Shaping a minibinder against an FMN-binding protein

The target is an FMN-binding protein from Pseudobutyrivibrio, or possibly one domain of it. The site considered here consists of its N-terminal helix, part of a later helix and nearby loops, which present a mixture of nonpolar, polar and charged side chains.

Target sequence: MYLTDLFKYKKMVKEMIVDLPDLNEVKDGVYEGFCDAILVKARIKTTIKDHKIENVELLQHVHEHGEAAEQMIDWINNEKSFDVGMVSGASNSCKVMLKAIENSLKNAVSA

Starting binder sequence: SRAQLEARLQALYHRAFVLLLRDTTIEMQIAAAEAAGAGQGRRLRRLRRQLAVTERQIRMTVRQTLRVERMLAQ

In silico complex, binder last:
């Protein structure tokens, strides 16, 4: 039922914590991550080279009216940084995308 | 008509989505003002009033949505 999913989605995103790793601790490589927040889903490919962001590619974005959040991927690629802010009016999609990036790097961190 | 009810339902879903996004935005602004501490009292009162209005609108929208869903299920 859409209303039930909508409230679950809001709660999930509100409680979602994004904690992106220090890139100096991330091994170089190509990593894929996915975040399913019910009404918004993001699949991301993160490429790390020389412990820096080489490229972030949005592979899938399921959303309702969150298309503007895709600009954040462009900002990340231009700045080579995850600390680029969120798109106003699309912050839930931005958060889900950032969580997908975190998930892509999660198992690449520890030595 | 059924087509009119379905269009109404989609408009209600959209409104609920927009209101919940607004609710989340206001909650984040309240959290930021609380973290900032002193000097935020007027802003917090305004934000809490806006939150209460938004949450009333959400409850009304939910009731309307459930009614239309019931009508479509007949």
């Amino acid at each position: 039922m859409y209303l039930t999913d909508l409230f679950k989605y809001k709660k999930m995103v509100k409680e979602m914590i994004v904690d992106l790793p220090d890139l100096n601790e991330v091994k170089d490589g190509v990593y894929e991550g996915f975040c399913d927040a019910i009404l918004v889903k993001a699949r991301i490919k993160t490429t790390i080279k020389d412990h820096k962001i080489e490229n972030v590619e949005l592979l899938q974005h399921v959303h309702e009216h969150g298309e503007a959040a895709e600009q954040m991927i462009d900002w990340i690629n231009n700045e080579k940084s995850f600390d680029v802010g969120m798109v106003s009016g699309a912050s839930n999609s931005c958060k889900v995308m950032l969580k997908a990036i975190e998930n892509s790097l999660k198992n690449a961190v520890s030595a | 008509s059924r087509a009119q009810l379905e269009a109404r339902l989609q408009a209600l879903y959209h409104r609920a989505f927009v209101l919940l996004l607004r609710d989340t935005t206001i909650e984040m602004q309240i959290a930021a003002a609380e973290a900032a501490g002193a000097g935020q009292g007027r802003r917090l009162r305004r934000l809490r009033r806006q939150l209460a209005v938004t949450e009333r609108q959400i409850r009304m929208t939910v009731r309307q949505t459930l009614r239309v869903e019931r009508m479509l299920a007949q």

The binder is a helical protein of 74 residues that, at the start, cannot be placed reliably on the target. All structures and binding outcomes here come from computation rather than measurement. Each trial mutates the best design so far, called the parent, and is compared with it.

With T24Y, the binder is expected to bind less tightly. The mutation replaces a small polar side chain on the binder's first helix with a large aromatic one. Neither version has a dependable position on the target, so contacts cannot explain the decline.

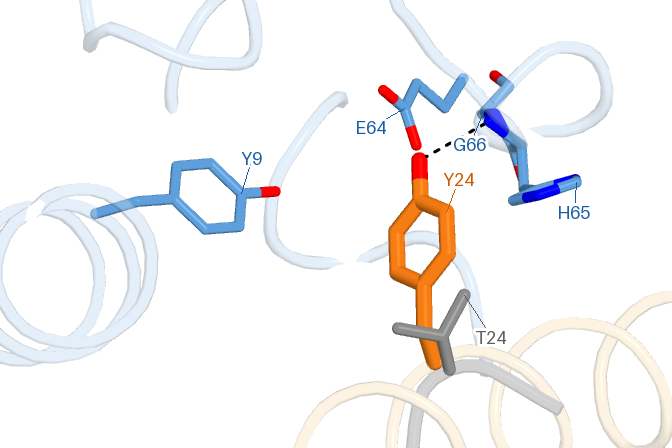
T24Y near target Tyr9, Glu64 and His65, with the old binder overlaid on the new pose, the old side chain gray, the new one orange and target residues blue. These views use one predicted model apiece and draw its polar contacts as dashes; some don't hold up in repeat predictions, and the text doesn't count them.

The predicted binding outlook for F17H is negative. Histidine keeps a ring at this first-helix position but is smaller and more polar. The complex remains too uncertain to interpret, and the starting design stays the parent.

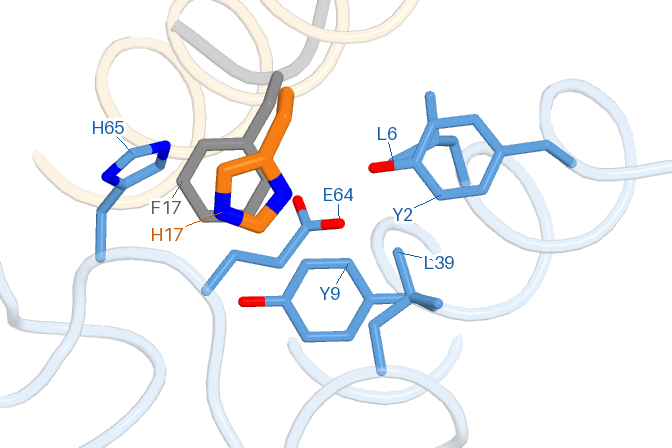
F17H beside target Leu6, Tyr9, Leu39 and His65.

After Y13V+L21A+V62A, the computed affinity for the target is lower. All three mutations shrink side chains, two on the first helix and one on the second. With no trustworthy pose, the loss cannot be traced to any of them.

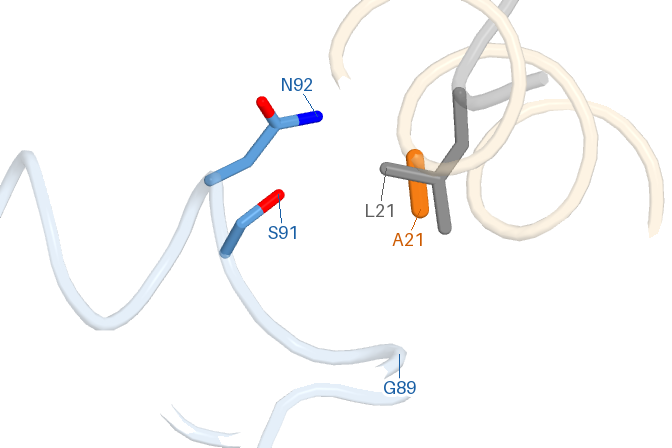
L21A near target Gly89, Ser91 and Asn92.

In silico, L21E should raise affinity for the target greatly. The binder now takes a well-defined position, in which its Glu21 hydrogen-bonds to target Tyr9 and rests against target Asn92. A leucine side chain cannot form hydrogen bonds, so a carboxylate probably suits these polar neighbours much better. This variant becomes the parent.

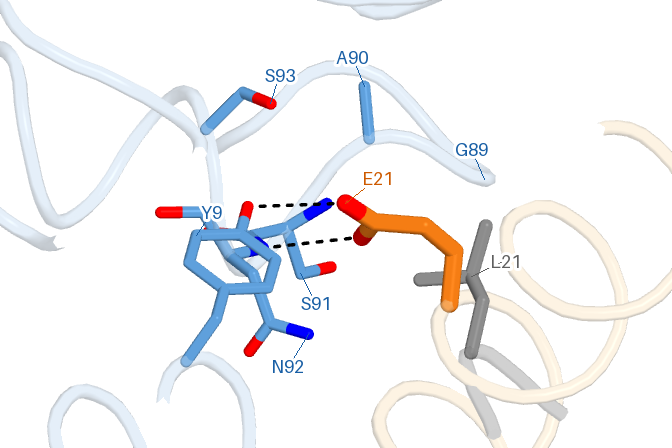
L21E among target Tyr9, Ser91, Asn92 and Ser93.

The next change is H14Y, and the binder's modelled hold on the target is neither tighter nor looser. On the first helix, His14 both touches and hydrogen-bonds to target His65, whereas tyrosine keeps only the packing. Elsewhere, binder Phe17 reaches target Val40 and binder Glu21 gains a hydrogen bond to target Ser93, which may offset the loss. The mutation is not kept.

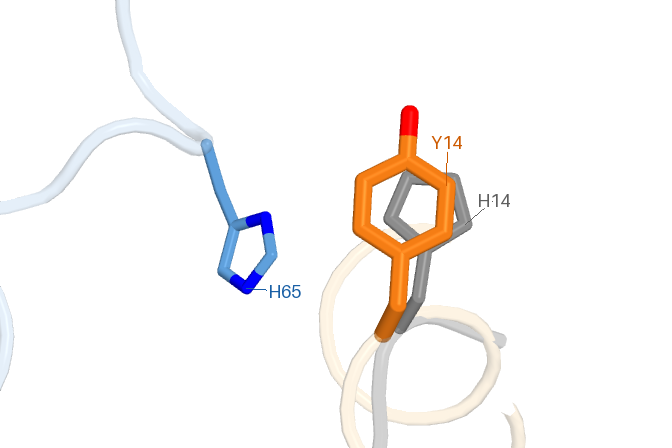
H14Y next to target His65.

Consider F17Q. It is predicted to hurt binding severely. In the parent, Phe17 lies against target Leu6, Tyr9 and His65, but with glutamine the binder no longer has a reliable pose. A flexible polar amide is probably a poor substitute for a broad nonpolar ring among these aliphatic and aromatic side chains.

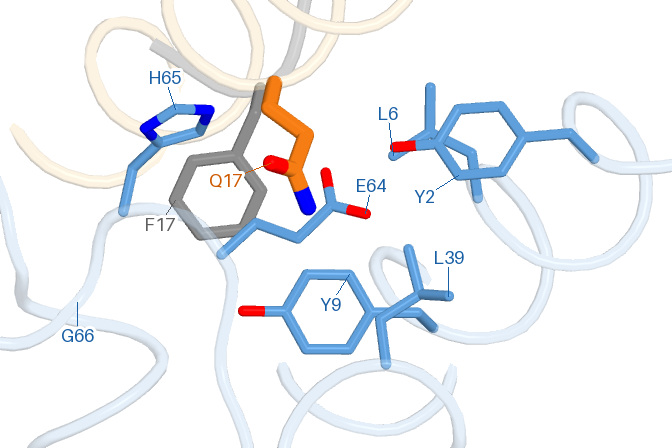
F17Q with target Leu6, Tyr9, His65 and their neighbours.

With F17V, the binder is expected to bind far less tightly. Valine still touches target Leu6 but loses Tyr9 and His65. Since valine is also nonpolar, hydrophobicity alone appears insufficient here, and the reach or flat shape of the ring seems to matter. The parent keeps Phe17.

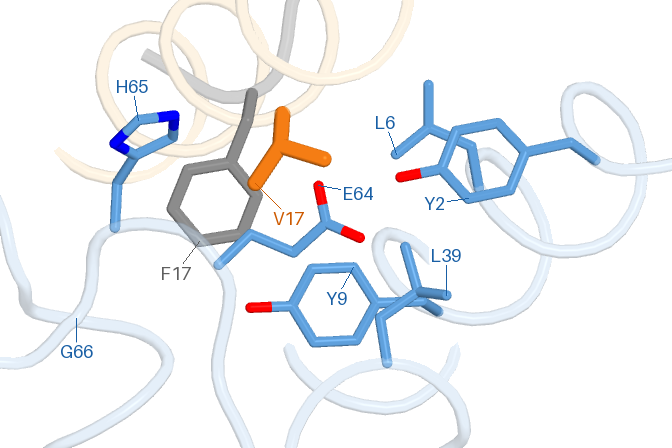
F17V with target Leu6, Tyr9, His65 and their neighbours.

For T25D, the predicted binding outlook is positive. Thr25, on the binder's first helix, only grazes target Ser91. Aspartate hydrogen-bonds to that serine and to the backbone of target Gly89, while binder Met28 gains contact with target Met86. The carboxylate plausibly helps by accepting hydrogen bonds where the target's loop leads into a helix. T25D joins L21E in the parent.

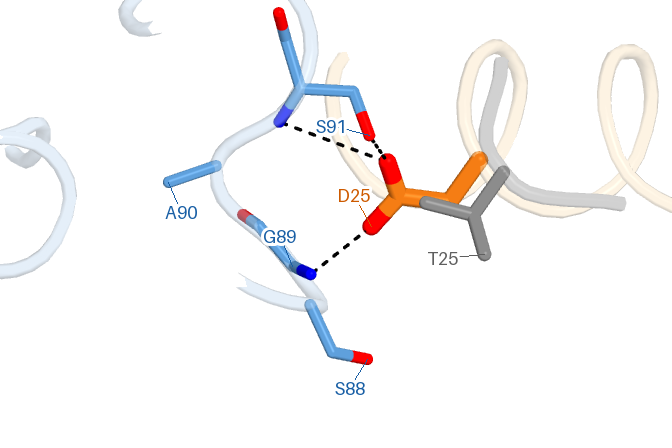
T25D beside target Ser88, Gly89, Ala90 and Ser91.

After F17I+L20Q+E21F, the computed affinity is much lower, and the binder's placement becomes uncertain. In the parent, Phe17 meets target Leu6, Tyr9 and His65, and binder Leu20 lies against target Leu6, Phe7 and Lys10. Binder Glu21 hydrogen-bonds to target Tyr9 and to both the side chain and backbone of Asn92. The mutations remove a ring, make a nonpolar position polar and eliminate a hydrogen-bonding group all at once, so their shares of the damage cannot be separated.

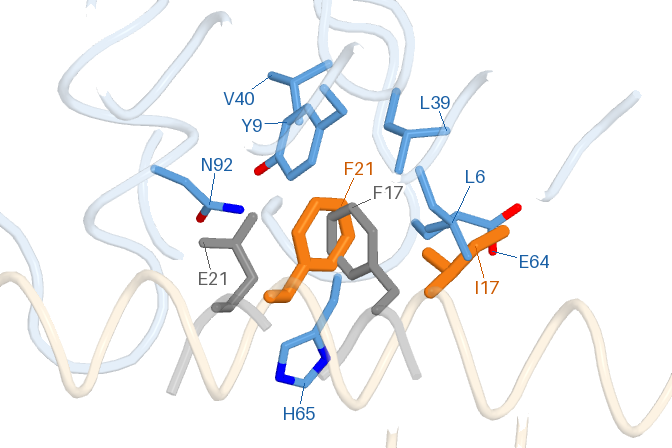
E21F and F17I among target Leu6, Tyr9, His65 and Asn92.

In silico, E21D should leave affinity about the same. The shorter acid still hydrogen-bonds to target Tyr9 and Asn92, adds a bond to His65 and packs against all three, though it loses the Asn92 backbone. Also lost are the hydrogen bonds from binder Thr24 to target Asn92 and from binder Asp25 to target Gly89, along with binder Met28's contact with target Met86. Gains and losses appear to balance, and Glu21 stays.

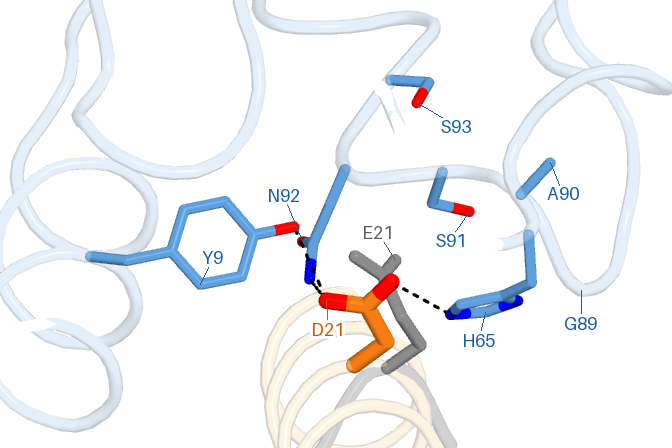
E21D among target Tyr9, His65, Gly89 and Asn92.

The change is now Y13M+F17V+D23Y, and the modelled hold on the target is far looser. The parent's Tyr13 rests on target Tyr2, its Phe17 sits against target Leu6, Tyr9 and His65, and its Asp23 forms a salt bridge with target Lys10. The variant has no credible pose for comparison. F17V was very damaging alone and could account for the result, leaving the effects of the other two mutations unknown.

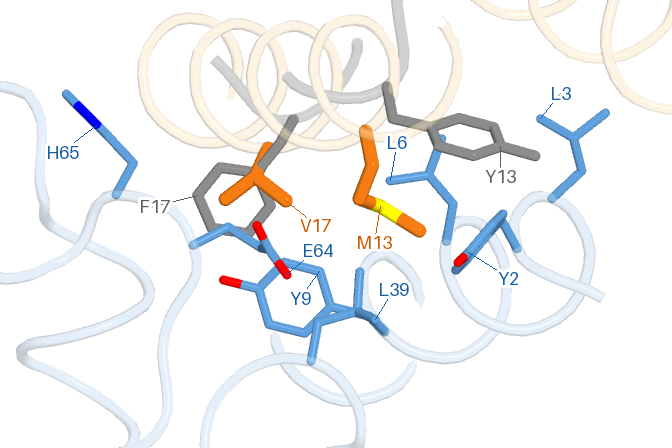
F17V and Y13M near target Tyr2, Leu6, Tyr9 and His65.

Consider D25P. It makes little difference to predicted binding. Proline gives up the hydrogen bonds to target Gly89 and Ser91 and merely brushes the serine, while binder Tyr13 gains contact with target Leu3. Given the earlier benefit of aspartate, the contacts do not readily explain this tolerance, but it suggests that those bonds are dispensable. The parent retains Asp25.

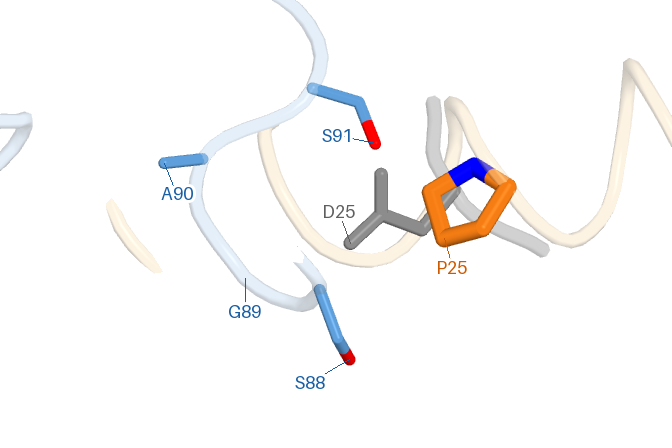
D25P beside target Ser88, Gly89, Ala90 and Ser91.

With D23E, the binder is expected to bind about as tightly as before. Either acid at this first-helix position lies against target Lys10 and forms a salt bridge with it. The flexible lysine can probably accommodate the extra methylene group. The parent is unchanged.

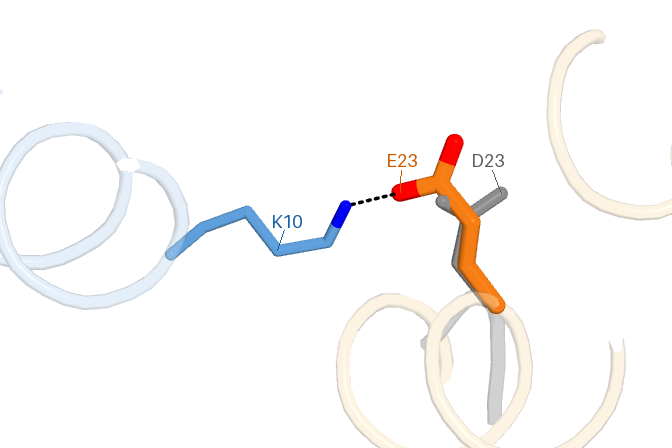
D23E next to target Lys10.

The computed binding outlook for T65I is neutral. On the binder's second helix, threonine and isoleucine both contact target Leu3, and in the variant binder Val62 touches it too. The extra nonpolar surface seems to add little here, and Thr65 is retained.

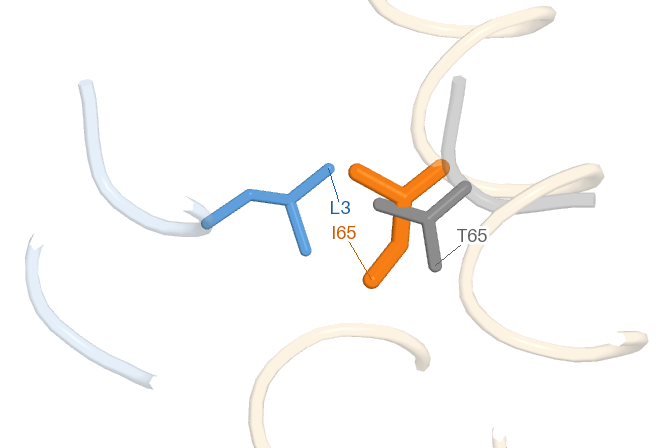
T65I next to target Leu3.

After Y13H+A16T+F17I, the predicted affinity is much lower. Binder His13 preserves the contact with target Tyr2, and binder Thr16 presses on target Leu6, which alanine scarcely reached. Binder Ile17 keeps target Leu6 and His65 and adds Glu64, but loses Tyr9. Elsewhere, binder Val62 gains target Leu3, binder Leu20 leaves target Phe7, and binder Thr24 loses its hydrogen bond to target Lys10. Removal of the Phe17 ring is a likely cause, in keeping with the single mutations there, although this trial does not isolate it.

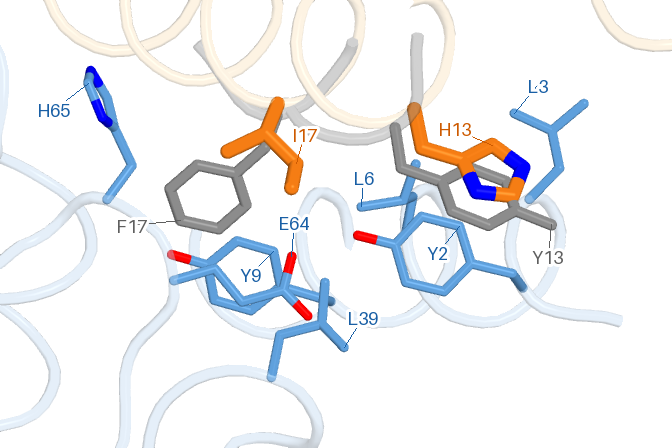
F17I and Y13H near target Tyr2, Leu6, Tyr9, Glu64 and His65.

In silico, L20V+E21N+M28E should not appreciably alter affinity. Binder Val20 keeps target Leu6 and Lys10 while trading Phe7 for Tyr9. Binder Asn21 hydrogen-bonds to target Tyr9 and Asn92, though no longer to the latter's backbone. Binder residue 28 exchanges packing against target Met86 for a salt bridge with Lys95. In addition, binder Phe17 swaps target His65 for Leu39, and binder Thr24 loses its bonds to target Lys10 and Asn92. The result hints that hydrogen bonding matters more than charge at position 21, but the mutations may compensate for one another. The parent stays as it is.

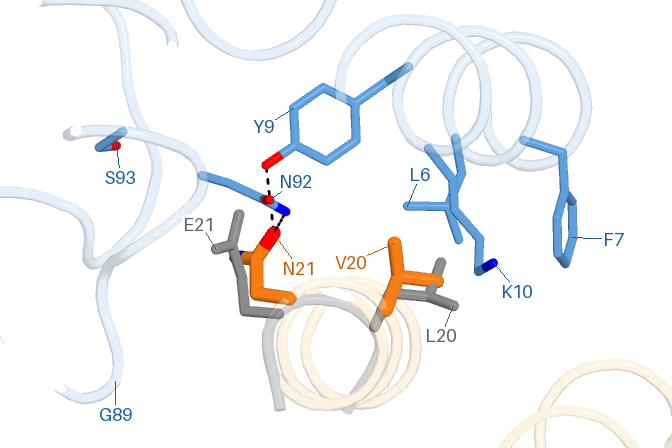
E21N and L20V among target Leu6, Phe7, Tyr9, Lys10 and Asn92.

The change H14T+L20V+T24N makes the modelled hold on the target tighter. Binder Thr14 has only a marginal contact with target His65, against which histidine packed, and binder Val20 again trades target Phe7 for Tyr9. Binder Asn24 keeps threonine's hydrogen bonds to target Lys10 and Asn92 and adds one to the Lys10 backbone, perhaps because its amide reaches farther.

Neighbouring contacts shift as well. Binder Phe17 gains target Leu39, and binder Glu21 now packs against target Tyr9. Binder Glu27 leaves its salt bridge with target Lys10 and lies against Lys14, while binder Glu21 and Asp25 lose their bonds to the target backbone. The new bond from Asn24 and the added packing around target Tyr9 are plausible sources of the gain, but no single mutation can be credited. All three are carried forward.

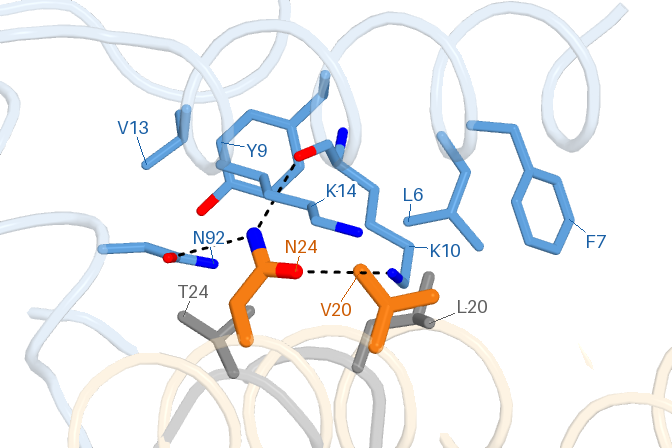
L20V and T24N among target Leu6, Phe7, Tyr9, Lys10 and Asn92.

The best design is therefore H14T+L20V+L21E+T24N+T25D. It has a confidently modelled interface and is predicted to bind far better than the starting design.

Final binder sequence: SRAQLEARLQALYTRAFVLVERDNDIEMQIAAAEAAGAGQGRRLRRLRRQLAVTERQIRMTVRQTLRVERMLAQ

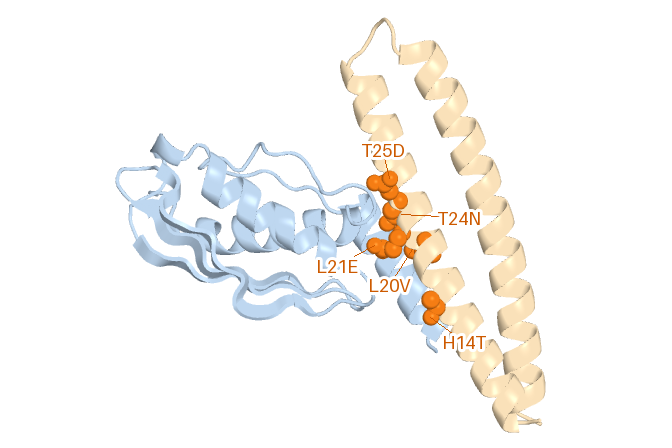
The whole final complex, with the target pale blue, the binder pale orange and side chains that differ from the start shown as orange spheres.

The predictions favor a binder whose first helix presents an aromatic ring beside a group of polar side chains. Phenylalanine is preferred at position 17, where it finally contacts target Leu6, Tyr9, Leu39, Glu64 and His65. Position 21 calls for a hydrogen-bonding partner for target Tyr9 and Asn92. Glutamate gives the large predicted gain, aspartate does about as well, and asparagine is tolerated in the one combination tried.

Around this centre, the favored design has a small nonpolar valine at 20, an amide at 24 linking target Lys10 and Asn92, and acids at 23 and 27 paired with target Lys10 and Lys14. At 25, near target Ser91, aspartate is preferred to threonine, though proline serves similarly. Binder Tyr13 covers target Tyr2, and binder Met28 lies against target Ser91 and Lys95. The second helix adds mostly nonpolar support, with Ile58 and Val62 against target Phe7, and Thr65 and Leu66 against target Leu3.

The predictions disfavor a nonpolar residue at binder position 21 and, on weaker evidence, tyrosine at 24. Most consistently, they disfavor replacing binder Phe17, since every variant that does so, whether with a polar or a branched aliphatic side chain, is expected to bind less tightly.